The target, an archaeal EAL domain-containing protein: MSTYKVVFHLYEFKRSQIALSYIHNLFDDLGMDQVDFELVLNGSGVKLMKKESRFKSFLNNIAKRGVTFAVCANSLDDLGIEEEELLDFAEIVSAGVSELVKKQNQGWAYVKP

The starting antibody Fv: VH: QVQLVQSGAEVKKPGSSVKVSCKASGGIIRKFIISWVRQAPGQGLEWMGWIMAKKGKQNYAQKFQGRVIITADESSNTAYMELNSLKSEDTAVYYCAKSYFSITLIGNNISFTITFIWGQGTMVTVSS VL: DIVLTQTPLSLPVSLGDQASISCRSSQSLLYDDGTNQLHWYLQKPGQSPKLLIYKVSNRFSGVPDRFSGSGSGTDFTLKISRVEAEDLGVYFCSQVNEDLVWTFGAGTKLELK

Folding the sequences together gives this model.
């Protein structure tokens, strides 16, 4: 069976709730089991992945169900956020833009909420 | 809709093993989290463990650690639970259950619910 | 490990009675979003457990409004305002934690006097 492949791009932390509501709409309509999903976080968007995130339990649960979170290393450095401050399932990538290019070259649909 | 269909009833001798199958339809088992839950006659429900096939991870309840092996075969879309060194106390109905995850919007807040979609159960009887 | 203690274990009733079932957790079930993954199931002989109430107080689709749930943290209650014959069976509370470990109460058998 084929699945959908989608990469979301969160650049601004203040748009976290809108982005998560779009994730809800996507999973509700298509079925979470039918989607390969990655969230790429740049700029202030990387703050979503901090251990004190109010979305921690939600993010942990979707990570256990195969959602991947790619966190831009340059953005962490710019904000002075250490790797130890991030949720355990966060995957640090050297550049968020490169991750977006790689996923799109692999046929993933791009969504920026 | 996702459905889980389990293998038929089994009668086993003490000291032997049983392997119960759980075939999924309406979805790809690699994307599921499958738990196994048993119920001895007249008793409550007892969680045995789960498998996350996509991540290659299992988690077993301490009571069953070392005796239970939970696997998944993507080619047959089937999960398995193997219980070794059977005792009469292992007589039970064995259920596979898919973790069901749904997201709920309440105003501007996102929330979620974690429940089960259950298989029909498999009776395993352990007797001399 | 989380332990769920149900009381009573047997609840004899007459049709039309109110019924109340308690579930007490050894640890708080609150998630960081302020909710509890505490669910109630009804199991009839020869059947798999069927979801009745999810997250403390939300009735599952098709569940009559005579069923209600309440509580938070460690103390939870399921109430049936007027028991009907179709309500007889064994009621289980359940919880799931952040590691997707499930715990079940021992069950409460709702039966005729």
């Amino acid at each position: 069976m084929s699945t959908y492949k989608v990469v979301f791009h969160l650049y601004e932390f203040k748009r976290s709730q809108i982005a998560l509501s779009y994730i809800h709409n996507l999973f509700d309509d298509l079925g979470m089991d039918q989607v390969d999903f990655e969230l790429v976080l740049n700029g202030s968007g990387v703050k979503l992945m901090k251990k004190e995130s109010r979305f921690k339990s939600f993010l942990n649960n979707i990570a256990k169900r195969g959602v991947t979170f790619a966190v831009c290393a340059n953005s962490l450095d710019d904000l002075g956020i250490e790797e130890e401050e991030l949720l355990d399932f966060a995957e640090i990538v050297s550049a968020g833009v490169s991750e977006l290019v790689k996923k799109q070259n692999q046929g993933w649909a791009y969504v920026k909420p | 809709q996702v459905q889980l269909v389990q293998s038929g009833a089994e009668v086993k001798k003490p000291g032997s093993s049983v392997k119960v199958s759980c075939k999924a339809s309406g979805g790809i088992i690699r994307k599921f989290i499958i738990s196994w839950v048993r119920q001895a006659p007249g008793q409550g429900l007892e969680w045995m463990g789960w498998i996350m096939a996509k991540k290659g991870k299992q988690n077993y309840a301490q009571k069953f650690q070392g005796r239970v092996i939970i696997t998944a075969d993507e080619s047959s879309n089937t999960a398995y639970m193997e219980l070794n060194s059977l005792k009469s106390e292992d007589t039970a109905v064995y259920y596979c259950a898919k973790s069901y995850f749904s997201i709920t919007l309440i105003g501007n807040n996102i929330s979620f619910t974690i429940t089960f979609i259950w298989g029909q159960g498999t009776m395993v009887t352990v007797s001399s | 490990d989380i332990v769920l203690t149900q009381t009573p274990l047997s609840l004899p009733v007459s049709l039309g009675d109110q019924a109340s079932i308690s579930c007490r957790s050894s640890q708080s079930l609150l998630y960081d979003d302020g909710t509890n993954q505490l669910h109630w199931y009804l199991q009839k002989p020869g059947q798999s457990p069927k979801l009745l109430i999810y997250k403390v107080s939300n009735r599952f689709s098709g569940v009559p409004d005579r069923f209600s749930g309440s509580g938070s943290g460690t103390d939870f209650t399921l109430k049936i305002s007027r028991v009907e014959a179709e309500d007889l069976g064994v009621y289980f509370c359940s919880q799931v934690n952040e590691d997707l470990v499930w715990t079940f109460g021992a069950g409460t058998k709702l039966e005729l006097k």

The site was largely helical. One face ran from Q17 to F27 and another from F55 to R65, with the acidic D33 and D36 nearby. The long CDR-H3 reached across both faces, CDR-H1 met the acidic patch, and the light chain lay around S57, N60 and K64. Numbering is sequential along each chain; antibody residues are marked VH or VL, and unmarked residues belong to the target. All structures were modelled, and every statement about binding is a prediction drawn from the modelled interface, not a measurement.

## Design 1

With VH K31R, VH F32L and VH F101L, predicted affinity rose. In CDR-H1, VH R31 kept the lysine's salt bridge to D36, and VH L32 lay against D33 as the phenylalanine had. In CDR-H3, VH L101 retained M32, N61 and R65 but no longer reached F58 or I62, while VH N108 settled against Q17. A large aromatic ring thus seemed unnecessary at VH 101, although the contacts did not readily explain the gain. This became the working design.

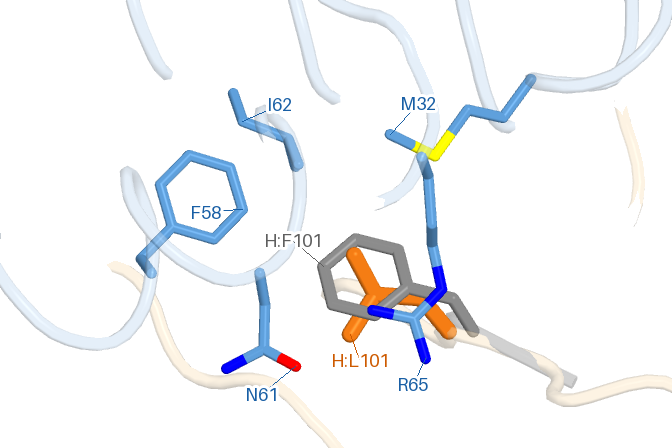
VH F101L beside M32, F58, N61, I62 and R65, with the old side chain gray, the new one orange and target residues blue. Each close-up shows one of several predicted models, with close polar atoms joined by dashes; the text goes by what most predictions agree on, which may be fewer bonds.

## Design 2

VH T104S, VH N108G, VH I114V and VL E98Q were together expected to enhance affinity. In CDR-L3, the glutamate had hydrogen-bonded to S57; VL Q98 also packed against that serine and bonded to N60, plausibly helped by an amide that both donates and accepts hydrogen bonds. VH G108 kept the backbone bond to Q17, which needs no side chain, while VH S104 and VH V114 stayed peripheral.

Elsewhere, VH K54 gained a salt bridge to D36, and VH N109 switched its hydrogen bond from R54 to Q17, although CDR-H1 lost touch with M1 and Q34. All four substitutions entered the working design.

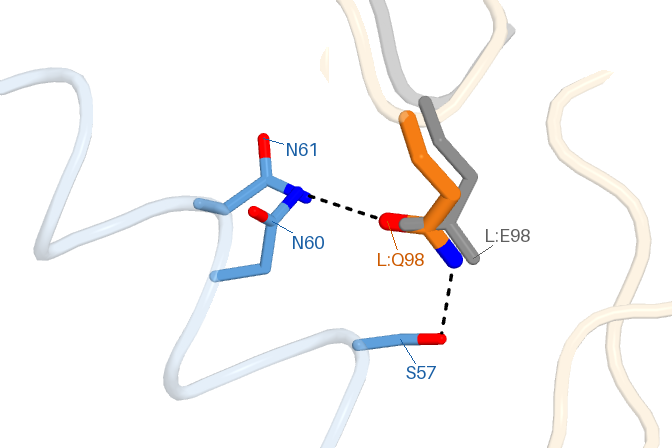
VL E98Q with S57, N60 and N61.

## Design 3

Predicted affinity fell sharply with VH L101F, VH I110H and VL Y31F, and the complex could not be modelled reliably. VH I110 had rested on L20 and F58, a hydrophobic surface probably ill suited to polar histidine. VL Y31, in CDR-L1, had lain against S57 and now lacked its hydroxyl. Phenylalanine at VH 101 had been accommodated in the starting design, making it the less obvious suspect. The working design stayed as it was.

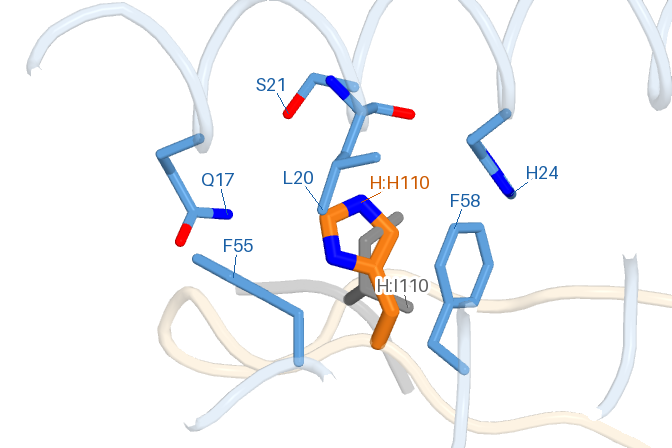
VH I110H among Q17, L20, S21, H24, F55 and F58.

## Design 4

Combining VH Y100I, VH L101W, VL Y31W and VL D32H was expected to reduce affinity greatly. No dependable pose emerged. VL D32 had hydrogen-bonded to the backbone of K56 and S57 and to the serine itself, an arrangement that histidine would struggle to copy. The tryptophans may also have crowded R65 and S57, whereas VH Y100 had only grazed R65. None was retained.

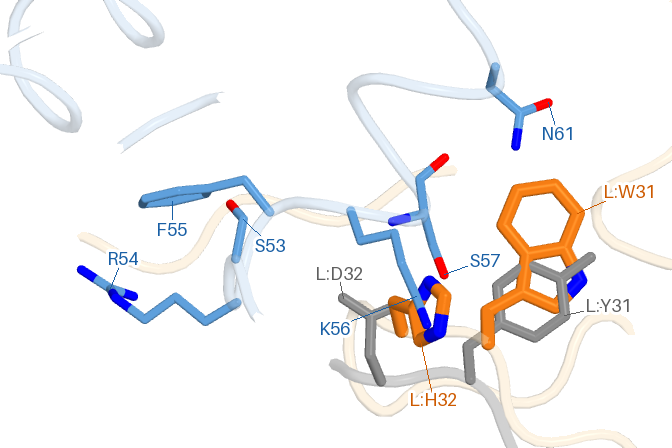
VL D32H and VL Y31W near K56, S57 and N61, with the variant laid onto the earlier design's pose.

## Design 5

VH K98R, VH L101Q and VL D32N brought a steep fall in predicted affinity and left the binding mode unresolved. Arginine could in principle have preserved the salt bridge from VH K98 to D33. Glutamine, however, made the contact with M32 more polar, and asparagine removed the charge from the VL D32 hydrogen bonds around K56 and S57. Either might have mattered, and the set was discarded.

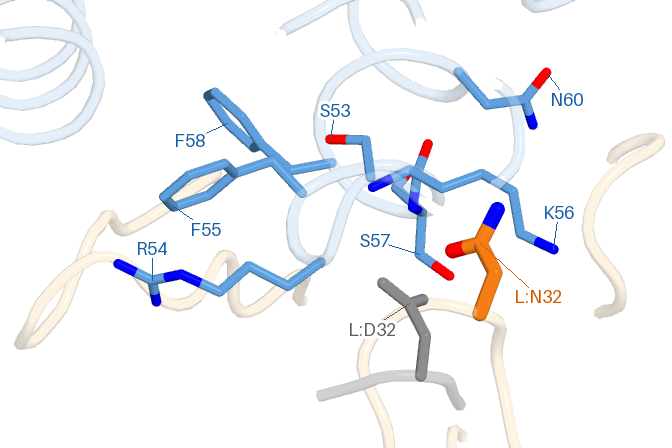
VL D32N near K56, S57 and N60, with the variant superimposed on the earlier design's pose.

## Design 6

The pair VH R31V and VH L105D was expected to reduce affinity severely, with no credible placement of the antibody. Valine could supply neither the arginine's salt bridge to D36 nor its hydrogen bond to the D33 backbone. Aspartate put a charge where VH L105 had packed against S21 and H24, probably at a cost in desolvation. Neither substitution was kept.

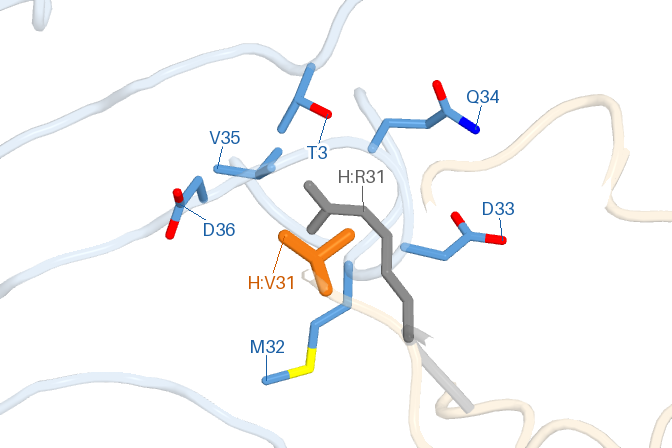
VH R31V with T3, D33 and D36.

## Design 7

For VH R31Y, VH S99K, VH I103V and VH N109Q, predicted affinity dropped a long way. The pose was uncertain, leaving only the earlier contacts as a guide. Tyrosine removed the charge facing D36, and lysine placed a positive charge where VH S99 had hydrogen-bonded to R65. Valine shortened the side chain lying on H24 and F58, while glutamine lengthened the one bonded to Q17. The working design was unchanged.

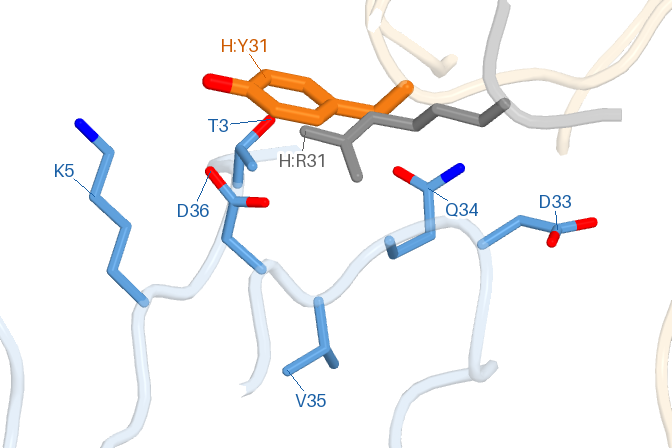
VH R31Y beside T3, K5, D33 and D36.

## Design 8

A large fall in predicted affinity followed VH S99Y and VH F112T. The ring of VH F112 had covered S57 and F58, a surface that a small, polar threonine could hardly span. Tyrosine may also have been too bulky and rigid for the serine's place beside R65. Without a trustworthy complex these remained inferences, and both substitutions were dropped.

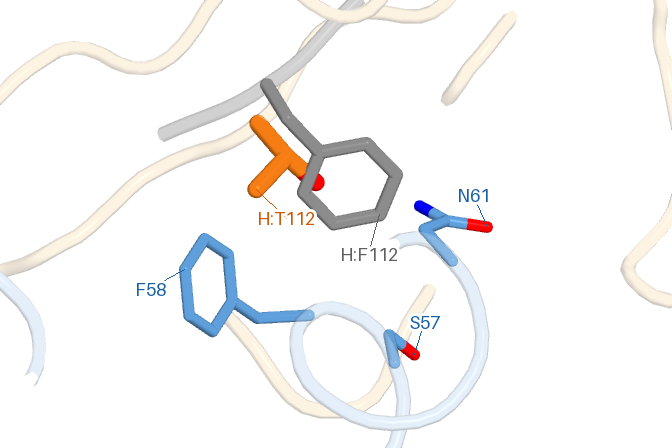
VH F112T with S57, F58 and N61.

## Design 9

VH V114P, VL Y31D, VL Q98L and VL D99T were expected to reduce affinity substantially, and yielded no convincing pose. Leucine could not reproduce the side-chain hydrogen bonds of VL Q98 at S57 and N60, threonine could not maintain the salt bridge from VL D99 to K64, and aspartate removed the ring against S57. VH V114 had scarcely met the target, but proline may have distorted CDR-H3. Nothing was carried forward.

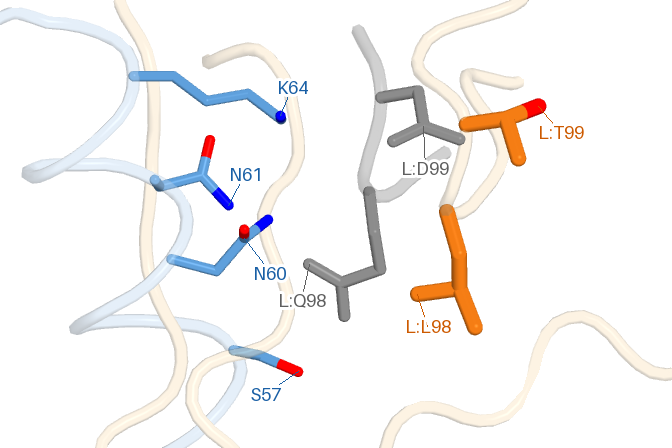
VL Q98L and VL D99T near S57, N60, N61 and K64, with the variant laid onto the earlier design's pose.

## Design 10

Predicted affinity fell markedly with VH F112Y and VL Q98H. Here the new contacts could be examined. VH Y112 kept S57 and F58 and added N61. VL H98 retained packing on S57 and the backbone bond to N60, but lost the glutamine's side-chain hydrogen bonds to both. VL Y31 also parted from S57, and VH K55 from K64. The missing hydrogen bonds offered a plausible explanation, though the added hydroxyl could not be excluded. The pair was set aside.

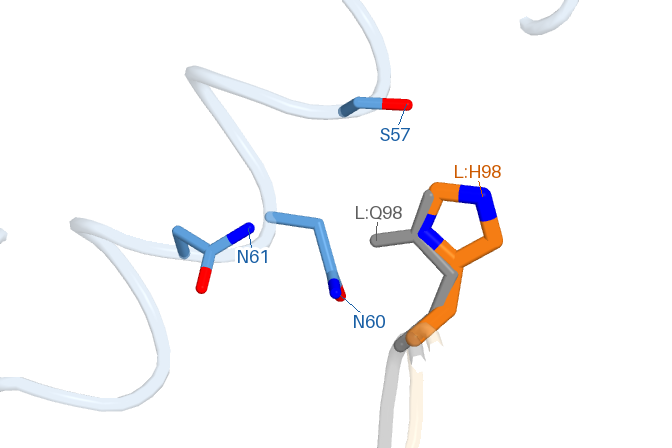
VL Q98H with S57, N60 and N61.

## Design 11

VH R31E with VH L105F was expected to reduce affinity. VH E31 packed against T3 and D33, but replaced the salt bridge with a like charge close to D36, which paired with VH R30 instead. VH F105 extended the leucine's contacts from S21 and H24 to Q17 and L20, while VH G108 lost its bond to Q17 and VH L101 left M32.

Repulsion probably contributed to the decline. Because a pose survived even this charge reversal, losing the arginine may not by itself have explained designs 6 and 7. Neither substitution was adopted.

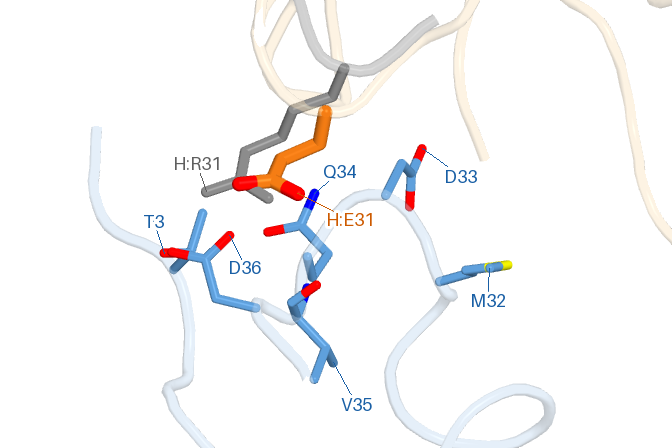
VH R31E beside T3, D33 and D36.

## Design 12

With VH I33R, VH L105A, VH F112W and VL Y31H, predicted affinity fell heavily, and no reliable complex was obtained. VH I33 had packed against K64 and R65, where arginine would face like charges. Alanine removed most of the side chain covering S21 and H24, and both rings beside S57 changed in size. Repulsion and poor fit were each plausible, and the working design stood.

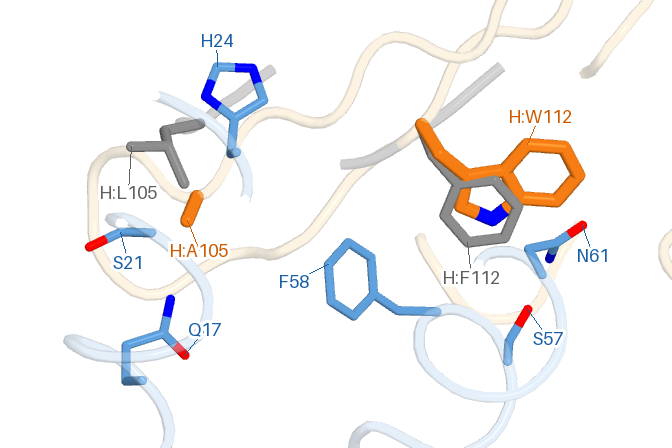
VH F112W and VH L105A with Q17, S21, H24, S57, F58 and N61.

## Design 13

VH L101R and VL L100M were expected to reduce affinity greatly, leaving the antibody's position in doubt. The leucines had lain against R65 and K64, respectively, residues whose long aliphatic stems can pack with nonpolar groups. Methionine preserved that character, whereas arginine brought a positive charge next to R65 and seemed the likelier cause. Neither was retained.

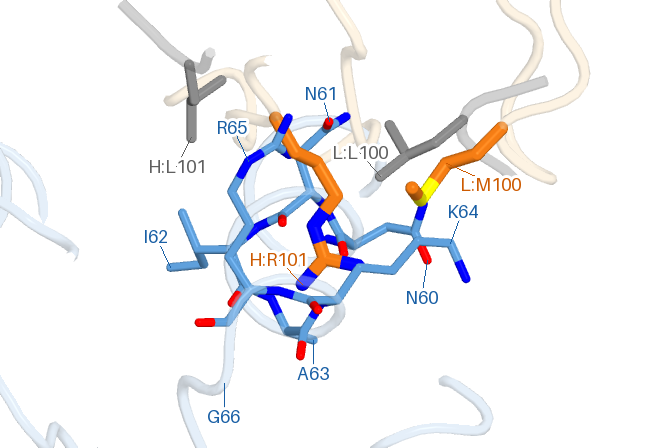
VH L101R and VL L100M near N61, K64 and R65, with the variant superimposed on the earlier design's pose.

## Design 14

Predicted affinity declined steeply for VH S99G, VH I110L, VL Y31R and VL L100E. Glycine removed the hydroxyl available to R65, leucine reshaped the contact with L20 and F58, and arginine introduced a positive charge near K56. Glutamate might have paired with K64, but at the expense of nonpolar packing. With no well-defined pose, these effects could not be separated, and the set was abandoned.

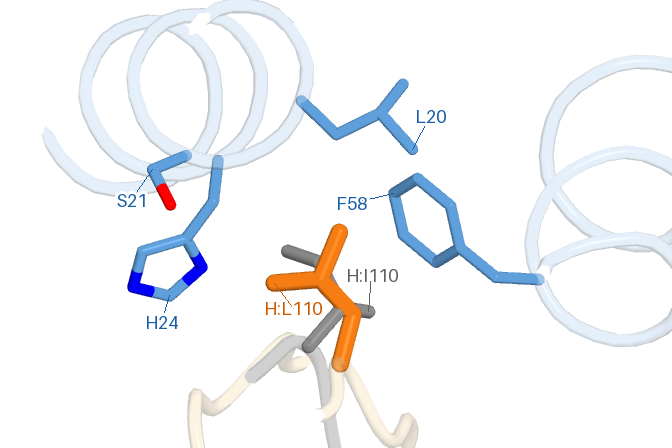
VH I110L among L20, S21, H24 and F58.

## Design 15

The combination of VH L101D, VH L105I, VL D99R and VL L100R was expected to reduce affinity drastically. It gave no dependable binding mode. Both arginines replaced partners of K64, probably turning a salt bridge and a packing contact into repulsion. Aspartate at VH 101 sacrificed nonpolar contact with M32, while isoleucine changed only the branching against S21 and H24. None was kept.

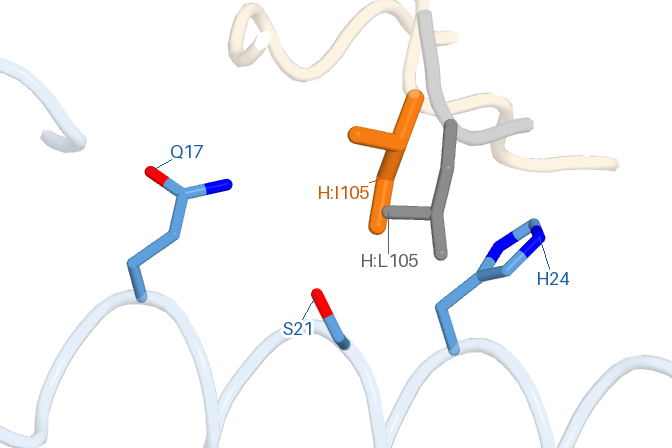
VH L105I with Q17, S21 and H24.

## Design 16

With VH I33L and VH S99Q, predicted affinity rose. VH L33 only brushed K64 and R65, where isoleucine had packed, and VH Q99 hydrogen-bonded to R65 through its backbone. In CDR-H2, VH M52 shifted from K64 to R65, and VH K55 left A63 and K64 for G66. VH I28 regained M1. The improvement may have reflected a resettling around R65, but the contacts did not clearly account for it. Both substitutions joined the working design.

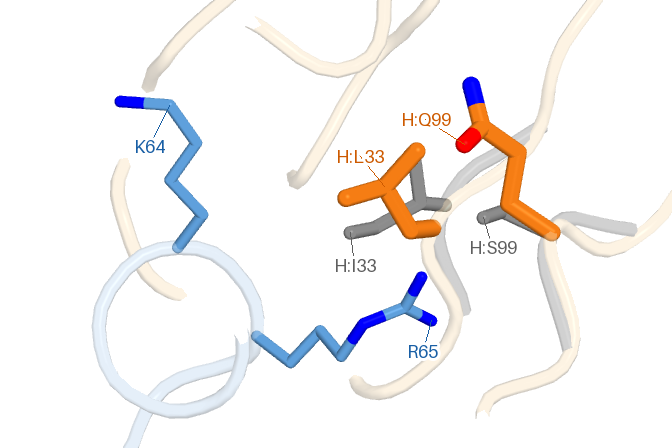
VH I33L and VH S99Q with K64 and R65.

## The final design

Design 16 was the best overall, with a confidently modelled interface and a predicted affinity far above that of the starting antibody. It carried VH K31R, F32L, I33L, S99Q, F101L, T104S, N108G and I114V, together with VL E98Q.

Its sequence was: VH: QVQLVQSGAEVKKPGSSVKVSCKASGGIIRRLLISWVRQAPGQGLEWMGWIMAKKGKQNYAQKFQGRVIITADESSNTAYMELNSLKSEDTAVYYCAKQYLSISLIGGNISFTVTFIWGQGTMVTVSS VL: DIVLTQTPLSLPVSLGDQASISCRSSQSLLYDDGTNQLHWYLQKPGQSPKLLIYKVSNRFSGVPDRFSGSGSGTDFTLKISRVEAEDLGVYFCSQVNQDLVWTFGAGTKLELK

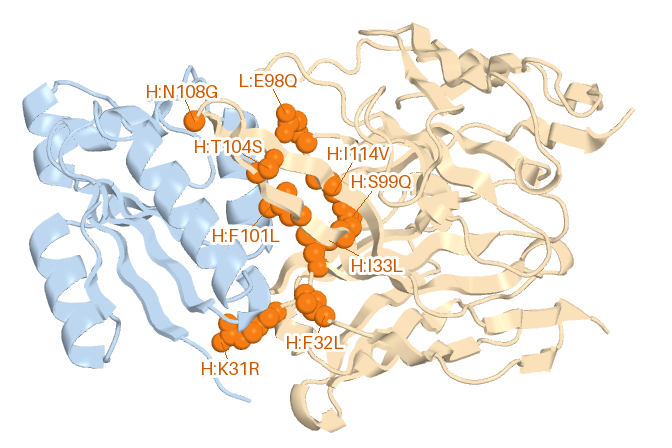
The whole final complex, with the target pale blue, the antibody pale orange and side chains differing from the start as orange spheres.

## What the target wants from a binder

Since substitutions always came in groups, these preferences were inferred. The predictions favored a hydrophobic CDR-H3 across the helices: VH I103 on H24 and F58, VH L105 on S21 and H24, VH I110 on L20 and F58, and VH F112 on S57 and F58. Around this core they favored positive charges at VH 31 and VH 54 facing D36, and hydrogen bonds to Q17 from VH G108 and VH N109. At S57 and N60, the preferred partners were VL Y31 for packing and VL D32 and VL Q98 for hydrogen bonding. Near K64 and R65, uncharged residues fared best in the packing positions, with leucine at VH 101 and VL 100, and glutamine was accommodated at VH 99.

The predictions disfavored combinations that put positive charge against K64 or R65, negative charge beside D36, or polar or much smaller side chains in the hydrophobic core, as well as those that disturbed the hydrogen bonds around S57.